Interviewer: The starting design is a 64-residue minibinder against a bacterial EF-hand domain-containing protein.

Target: MIDYTKFDVMFMDEVIASVDLKPEGSDKPYVINYIKGFNKQFSPDSEGYITKEELERWLKWRVFPSTRVNAKELLAKLGLNNYNRWAIVRKTHGVMADDEIWIRFKGETLKHRDVTLRKYLYYPEEA

Starting binder: MKIDKEKKTVEVEIKGYKVKFKYDPEQDLLFILPYDEKTGIEPEVLLDDEDLNKASNEVLKEFQ

Computed backbone of the complex, before any changes:
């Protein structure tokens, strides 16, 4: 069973951060970065929490924008008739064409090869 | 369902969660707006796509 309130941020097949959207005892997301320097995903406070604003800003980075010319067509291909970034990222896993970062929800067993838009680039012998 | 035709927003309740849609006539598309600051988690994280799509279809009728 997949729990969409908890996820790992992946770089290819490496976990670089983890996020709990519904942590016990708090109304703020809880995050752990496993990577420092560039590719650090979040800036949590001393207790590990981020604001909803930071989370929303991060999520915008992982989905196509609502103002994209063919947004309605892209949503329909995902089985959606409304723009909701969480619904989009559950379908796309946050894969974008310009990097190797994606989202794996708790309970998923997916690998980068399963979600990448550029499979023949990264895994040419399987393409 | 609470409708504001001037702001083109509609508030609905889905499985106990309040969800707010905004209609964009340029794209003929509904957007889910961030829900209020009181809860610790956004309703759209907890609601599945089928419930949101069904509610979205009902809301769109108000702007046809």
């Amino acid at each position: 069973m997949i729990d969409y309130t908890k996820f790992d941020v992946m770089f290819m097949d490496e976990v670089i951060a983890s996020v709990d959207l519904k942590p016990e005892g708090s109304d703020k997301p809880y995050v752990i970065n496993y990577i420092k320097g560039f590719n650090k995903q979040f800036s949590p406070d001393s207790e590990g929490y981020i604001t909803k604003e930071e989370l929303e800003r991060w999520l915008k980075w992982r989905v196509f924008p609502s103002t994209r010319v063919n947004a309605k067509e892209l949503l329909a291909k995902l089985g959606l008739n409304n723009y909701n970034r969480w619904a989009i990222v559950r379908k796309t896993h946050g894969v974008m064409a310009d990097d190797e970062i994606w989202i794996r929800f708790k309970g998923e067993t997916l690998k980068h090869r399963d979600v990448t838009l550029r499979k023949y680039l990264y895994y040419p012998e399987e393409a | 369902m609470k409708i504001d035709k001037e702001k083109k927003t509609v508030e609905v309740e889905i499985k106990g969660y309040k969800v707010k849609f905004k209609y964009d006539p340029e794209q003929d598309l509904l957007f889910i707006l961030p829900y209020d600051e009181k809860t610790g988690i956004e309703p759209e994280v907890l609601l599945d796509d089928e419930d949101l799509n069904k509610a979205s279809n009902e809301v769109l009728k108000e702007f046809q």

How does the binder sit?

Designer: Its fourth strand pairs with the backbone of target Tyr83 through Leu30 and Ile32, while Leu29 and Phe31 add nonpolar packing. The following loop reaches target Leu21, Lys22 and Trp86, and the binder's helix lies along target Leu80, Asn81 and Asn82. All structures and binding outcomes here come from computation, with none measured.

Interviewer: Each round makes substitutions in the parent, the best binder so far. What does Leu47Phe do?

Designer: The predicted effect is strongly negative. Binder Leu47, in the loop before the helix, hydrogen-bonds to target Arg90 through its backbone. Phenylalanine could offer the same bond, yet the variant has no reliable placement on the target. Perhaps the larger ring distorts the loop.

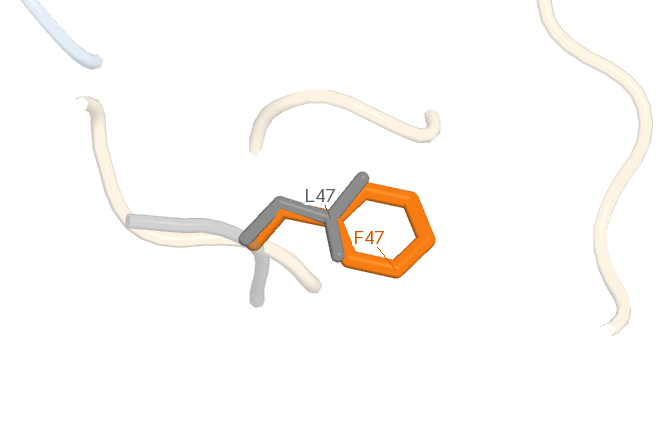
Leu47Phe, with no target residue near enough to draw; close-ups show the old side chain in gray, the new in orange and any target residues in blue. The close-ups each come from a single predicted structure, whose polar contacts are dashed; the text counts only contacts that most of the models share.

Interviewer: And Ser56Ala, in the helix?

Designer: It is predicted to improve binding and joins the parent. Serine hydrogen-bonds to target Asn81 and rests against target Asn82; alanine keeps only the packing. Its preference for helices may outweigh the lost bonds.

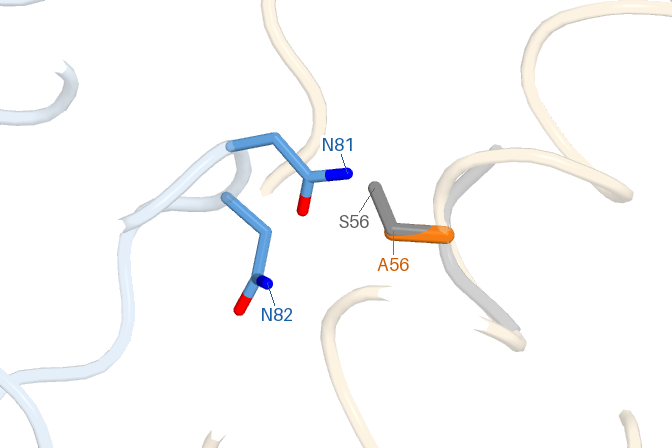
Ser56Ala beside target Asn81 and Asn82.

Interviewer: What about Phe21Leu + Phe31Ile + Ile41Leu + Asp49Lys?

Designer: Together they are predicted to impair binding severely, and no convincing complex emerges. In the parent, Phe21 touches target Asn82, Phe31 meets target Ser66 and Tyr83, and Ile41 meets target Leu21 and Lys22. Binder Asp49 forms salt bridges with target Arg90 and Lys91, which would probably repel a lysine, but no single substitution can be blamed.

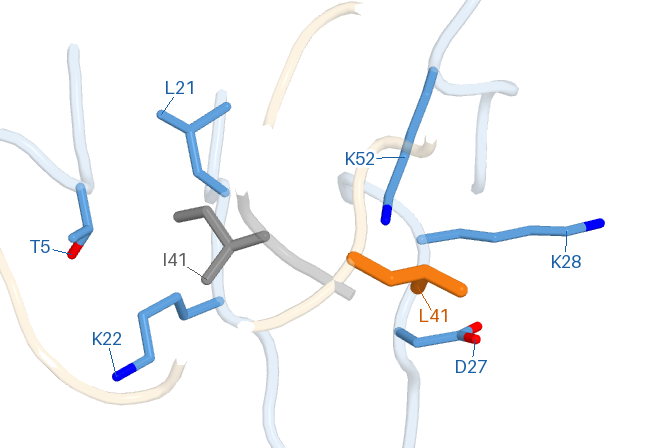
Ile41Leu, overlaid on the parent's pose, near target Thr5, Leu21, Lys22 and Lys52.

Interviewer: How does Ile32Leu fare?

Designer: Predicted binding is essentially unchanged, so the parent stays. Both residues pair with target Tyr83 through the backbone and lean on target Asn84. Binder Gly40 loses a hydrogen bond to target Lys52 at no evident cost.

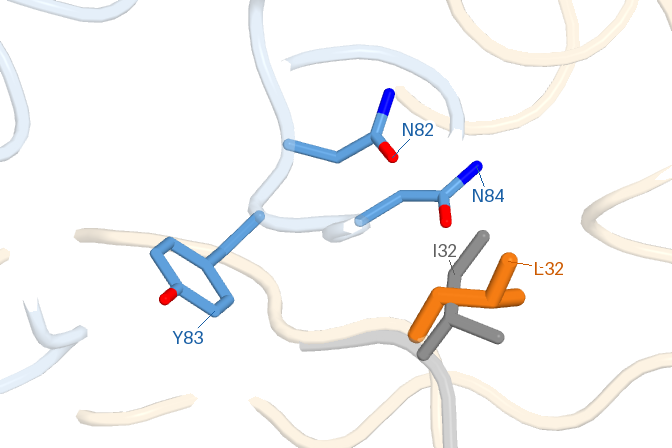
Ile32Leu with target Asn82, Tyr83 and Asn84.

Interviewer: What happens with Gln27Phe, just before the fourth strand?

Designer: It has a large negative predicted effect. Glutamine's hydrogen bond to the backbone of target Ser66 gives way to packing against target Thr67, and binder Gly40 again loses its bond. These changes hardly explain so large a drop; a bulky aromatic ring may suit this loop poorly.

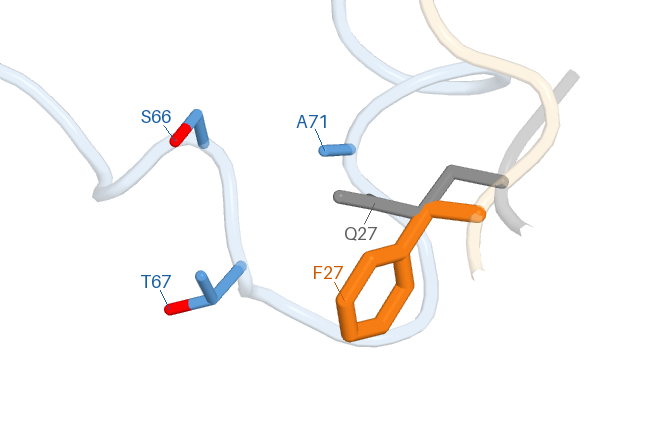
Gln27Phe near target Ser66, Thr67 and Ala71.

Interviewer: And Asn53Leu, in the helix?

Designer: That is predicted to impair binding. The asparagine side chain hydrogen-bonds to target Asn82 and the backbone of target Gly79 and Asn81. Leucine keeps its own backbone bond and touches target Leu80, but cannot replace that polar network, which probably accounts for the loss. Binder Asp28 and Leu47 also lose backbone bonds to the target.

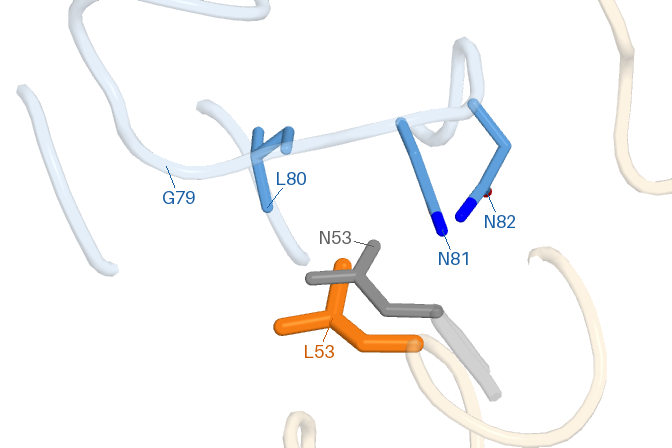
Asn53Leu among target Gly79, Leu80, Asn81 and Asn82.

Interviewer: What comes of Ile32Leu + Asn57Ser?

Designer: The predicted effect is positive, and both are carried forward. Binder Leu32 preserves the strand contacts, and Ser57 in the helix hydrogen-bonds to target Asn81 just as asparagine does. Since Ile32Leu alone is neutral, the gain presumably comes from Asn57Ser or the pairing, though the contacts do not show why.

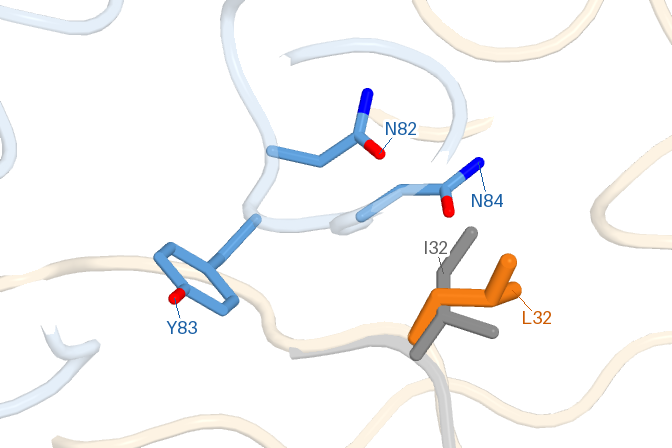
Ile32Leu in the double variant, beside target Asn82, Tyr83 and Asn84.

Interviewer: What about Glu44Asp, in the long loop?

Designer: Its predicted effect is neutral, and it is not kept. Both side chains lie against target Trp86. The shorter aspartate avoids the like charge of target Glu56, touches target Asn84 and makes a backbone bond to target Arg90, all without a net benefit.

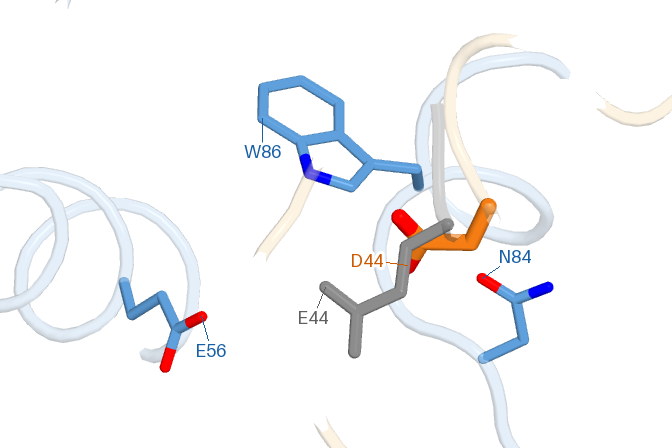
Glu44Asp with target Glu56, Asn84 and Trp86.

Interviewer: And Gln27Lys?

Designer: Predicted binding holds level, so glutamine stays. Lysine trades the bond to target Ser66 for contact with target Thr67, as phenylalanine does. That suggests the bond is dispensable and phenylalanine's trouble lies in the ring itself.

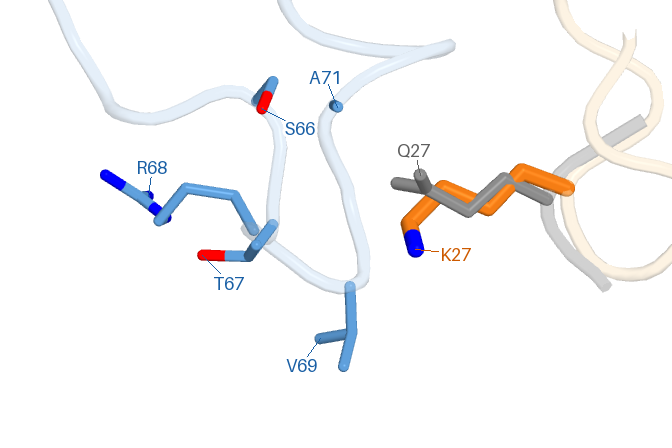
Gln27Lys near target Ser66, Thr67 and Arg68.

Interviewer: How does Ile41Gln compare?

Designer: The predicted effect is negative. In this parent, the loop's isoleucine rests against target Lys52, whereas glutamine finds no lasting partner. Lysine has a long hydrocarbon stem, which a nonpolar neighbour probably covers better than an amide.

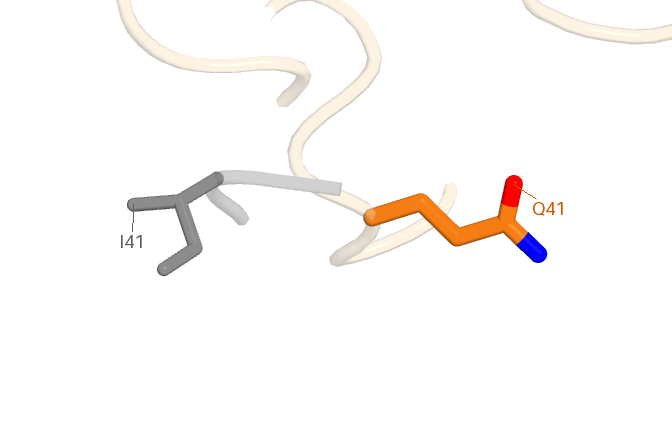
Ile41Gln, with the parent overlaid on the new pose and no target residue near enough to draw.

Interviewer: What does Phe21Asp do in the third strand?

Designer: It is predicted to impair binding greatly. The parent's ring lies against target Asn82, and with aspartate the binder has no dependable docked position. A small charged group probably removes packing and may also unsettle the binder's fold.

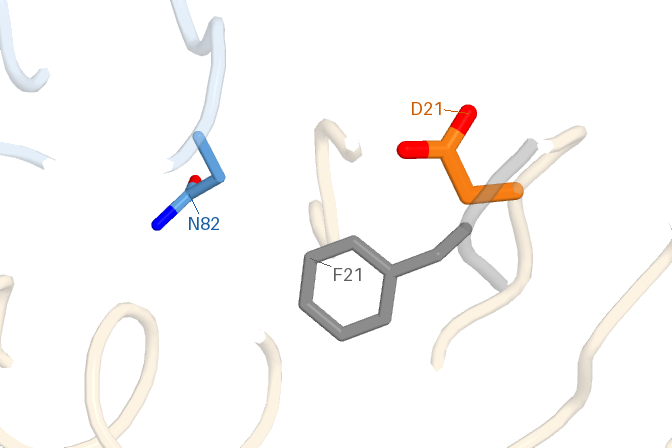
Phe21Asp, overlaid on the parent's pose, beside target Asn82.

Interviewer: And Asp28Asn, in the fourth strand?

Designer: There is no appreciable predicted change, and the parent stands. Asparagine keeps the backbone hydrogen bond to target Lys72 but gives up the salt bridge, so that charge pair appears to contribute little.

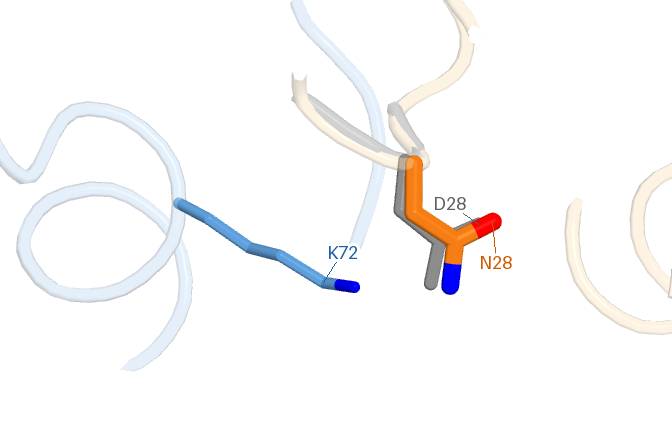
Asp28Asn beside target Lys72.

Interviewer: What about Glu42Asp, in the long loop?

Designer: This substitution is predicted to improve binding and enters the parent. Glutamate only grazes target Lys22, while aspartate forms a salt bridge with target Lys52, despite sitting near target Glu56. Binder Thr39 also gains hydrogen bonds to target Asp27 and Lys52. The shorter acid may help the whole loop settle.

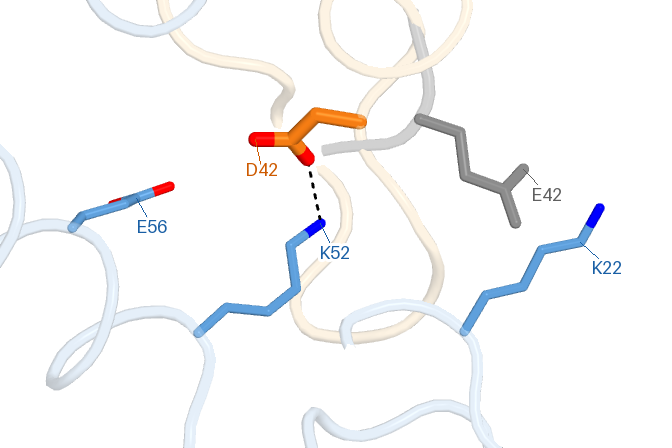
Glu42Asp with target Lys22, Lys52 and Glu56.

Interviewer: How does Asp28Trp + Phe31Leu turn out?

Designer: The predicted effect is sharply negative, with no trustworthy binding arrangement. The pair removes the acid facing target Lys72 and the ring against target Ser66 and Tyr83. Asp28Asn suggests the charge is expendable, so tryptophan's bulk or the lost phenylalanine is the likelier cause.

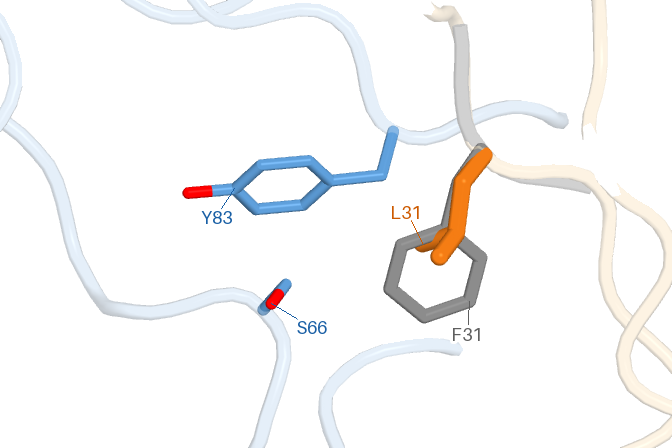
Phe31Leu, overlaid on the parent's pose, with target Ser66 and Tyr83.

Interviewer: And Gln27Leu + Gly40Lys + Ile41Glu + Asn53Thr?

Designer: That set is predicted to impair binding heavily, leaving the binder's placement uncertain. In the parent, Gln27 bonds to target Ser66, the Gly40 backbone bonds to target Asp27 and Lys52, Ile41 covers target Thr5, Leu21 and Lys22, and Asn53 holds its polar network. Earlier rounds cast suspicion on replacing Ile41 and Asn53, but this one cannot separate the causes.

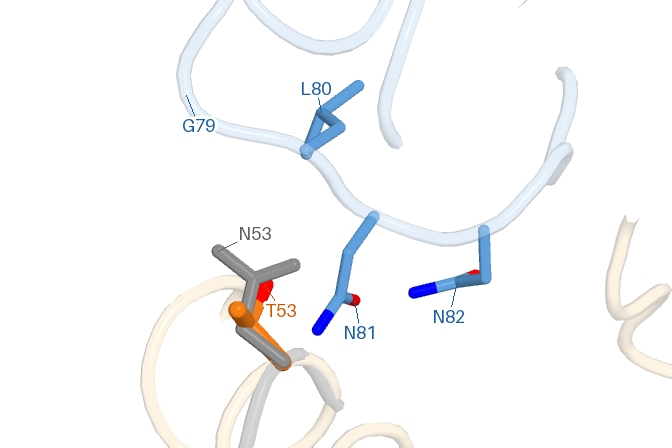
Asn53Thr among target Gly79, Leu80, Asn81 and Asn82.

Interviewer: What follows from Leu29Ala?

Designer: A large negative predicted effect. Leucine reaches from the fourth strand to target Leu75, while alanine makes no stable contact, and binder Ile41 loses touch with target Thr5. A methyl group seems too short for this hydrophobic spot on the target's helix.

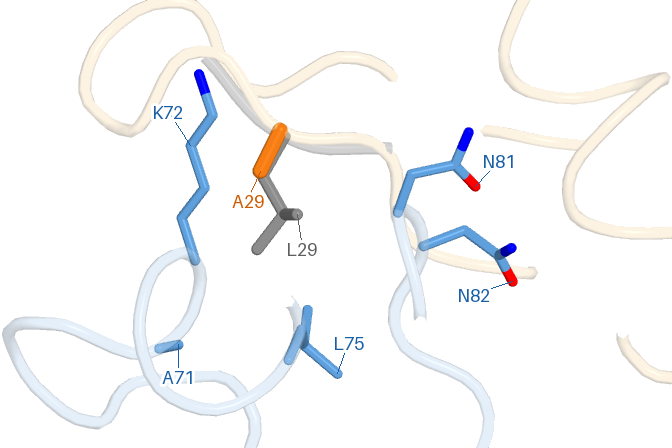
Leu29Ala near target Ala71, Lys72 and Leu75.

Interviewer: What about Gln27Lys + Leu32Pro + Asp42Ser + Asp49Asn?

Designer: They are predicted to impair binding by a wide margin. Proline lacks a backbone amide hydrogen, and that position's pairing with target Tyr83 disappears. Binder Ser42 loses the salt bridge to target Lys52, and Asn49 exchanges its salt bridges for hydrogen bonds to target Ala87 and Arg90. Binder Lys27 touches target Thr67, as it does harmlessly alone, so the other three are likelier culprits.

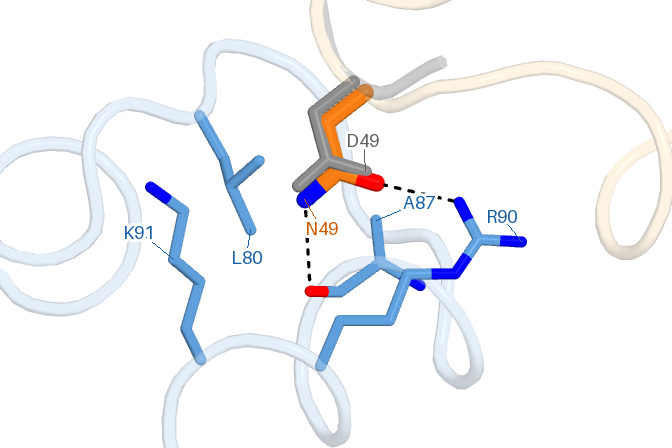
Asp49Asn with target Leu80, Ala87, Arg90 and Lys91.

Interviewer: And Gln27Lys + Glu44Asp + Asp51Glu + Leu52Phe?

Designer: The predicted effect is positive, and all four are kept. Binder Lys27 loses the bond to target Ser66 and only brushes that region, while Asp44 retains target Trp86 and Arg90 but loses target Asn84. In the binder's helix, position 51 has no persistent contact before or after, and Phe52, like leucine, just skims target Asn81, Asn82 and Asn84.

Elsewhere, binder Leu29 gains packing against target Ala71 and Lys72, while binder Thr39 lets go of target Asp27. The first two substitutions are individually neutral on an earlier parent, which hints at the helix pair or a combined effect, but none is isolated here.

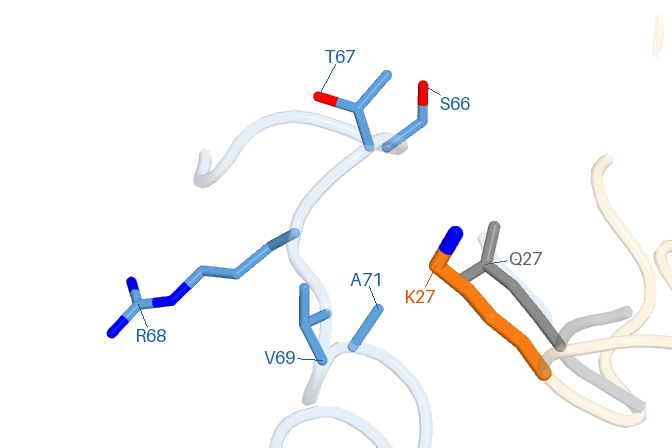
Gln27Lys in the combined variant, near target Ser66, Thr67, Arg68, Val69 and Ala71.

Interviewer: Which design is best overall?

Designer: The one carrying Gln27Lys + Ile32Leu + Glu42Asp + Glu44Asp + Asp51Glu + Leu52Phe + Ser56Ala + Asn57Ser. It is predicted to bind far better than the start, with a confidently modelled interface.

Its sequence: MKIDKEKKTVEVEIKGYKVKFKYDPEKDLLFLLPYDEKTGIDPDVLLDDEEFNKAASEVLKEFQ

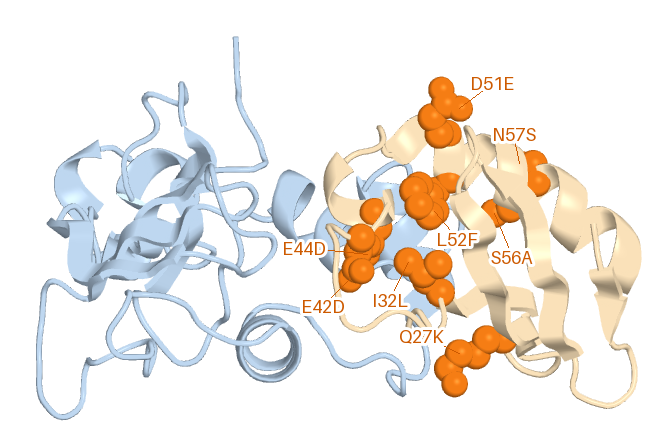
The whole final complex, with the target pale blue, the binder pale orange and side chains that differ from the start as orange spheres.

Interviewer: So what does this target want from a binder?

Designer: The predictions favor a strand whose positions 30 and 32 pair with the backbone of target Tyr83, supported by substantial nonpolar side chains: Leu29 against target Leu75, Phe21 against target Asn82, and Ile41 in the loop. They also favor binder Asn53 for hydrogen bonds around target Asn81, small helix residues at 56 and probably 57, and a short acid at 42 facing target Lys52. Binder Phe31 on target Tyr83 and binder Asp49 by target Arg90 look worth keeping, though that evidence comes only from combined substitutions.

In the binder, they argue against shrinking Leu29, making positions 21 or 41 polar, putting leucine at 53 or phenylalanine at 27 or 47, and, less certainly, placing proline in the pairing strand.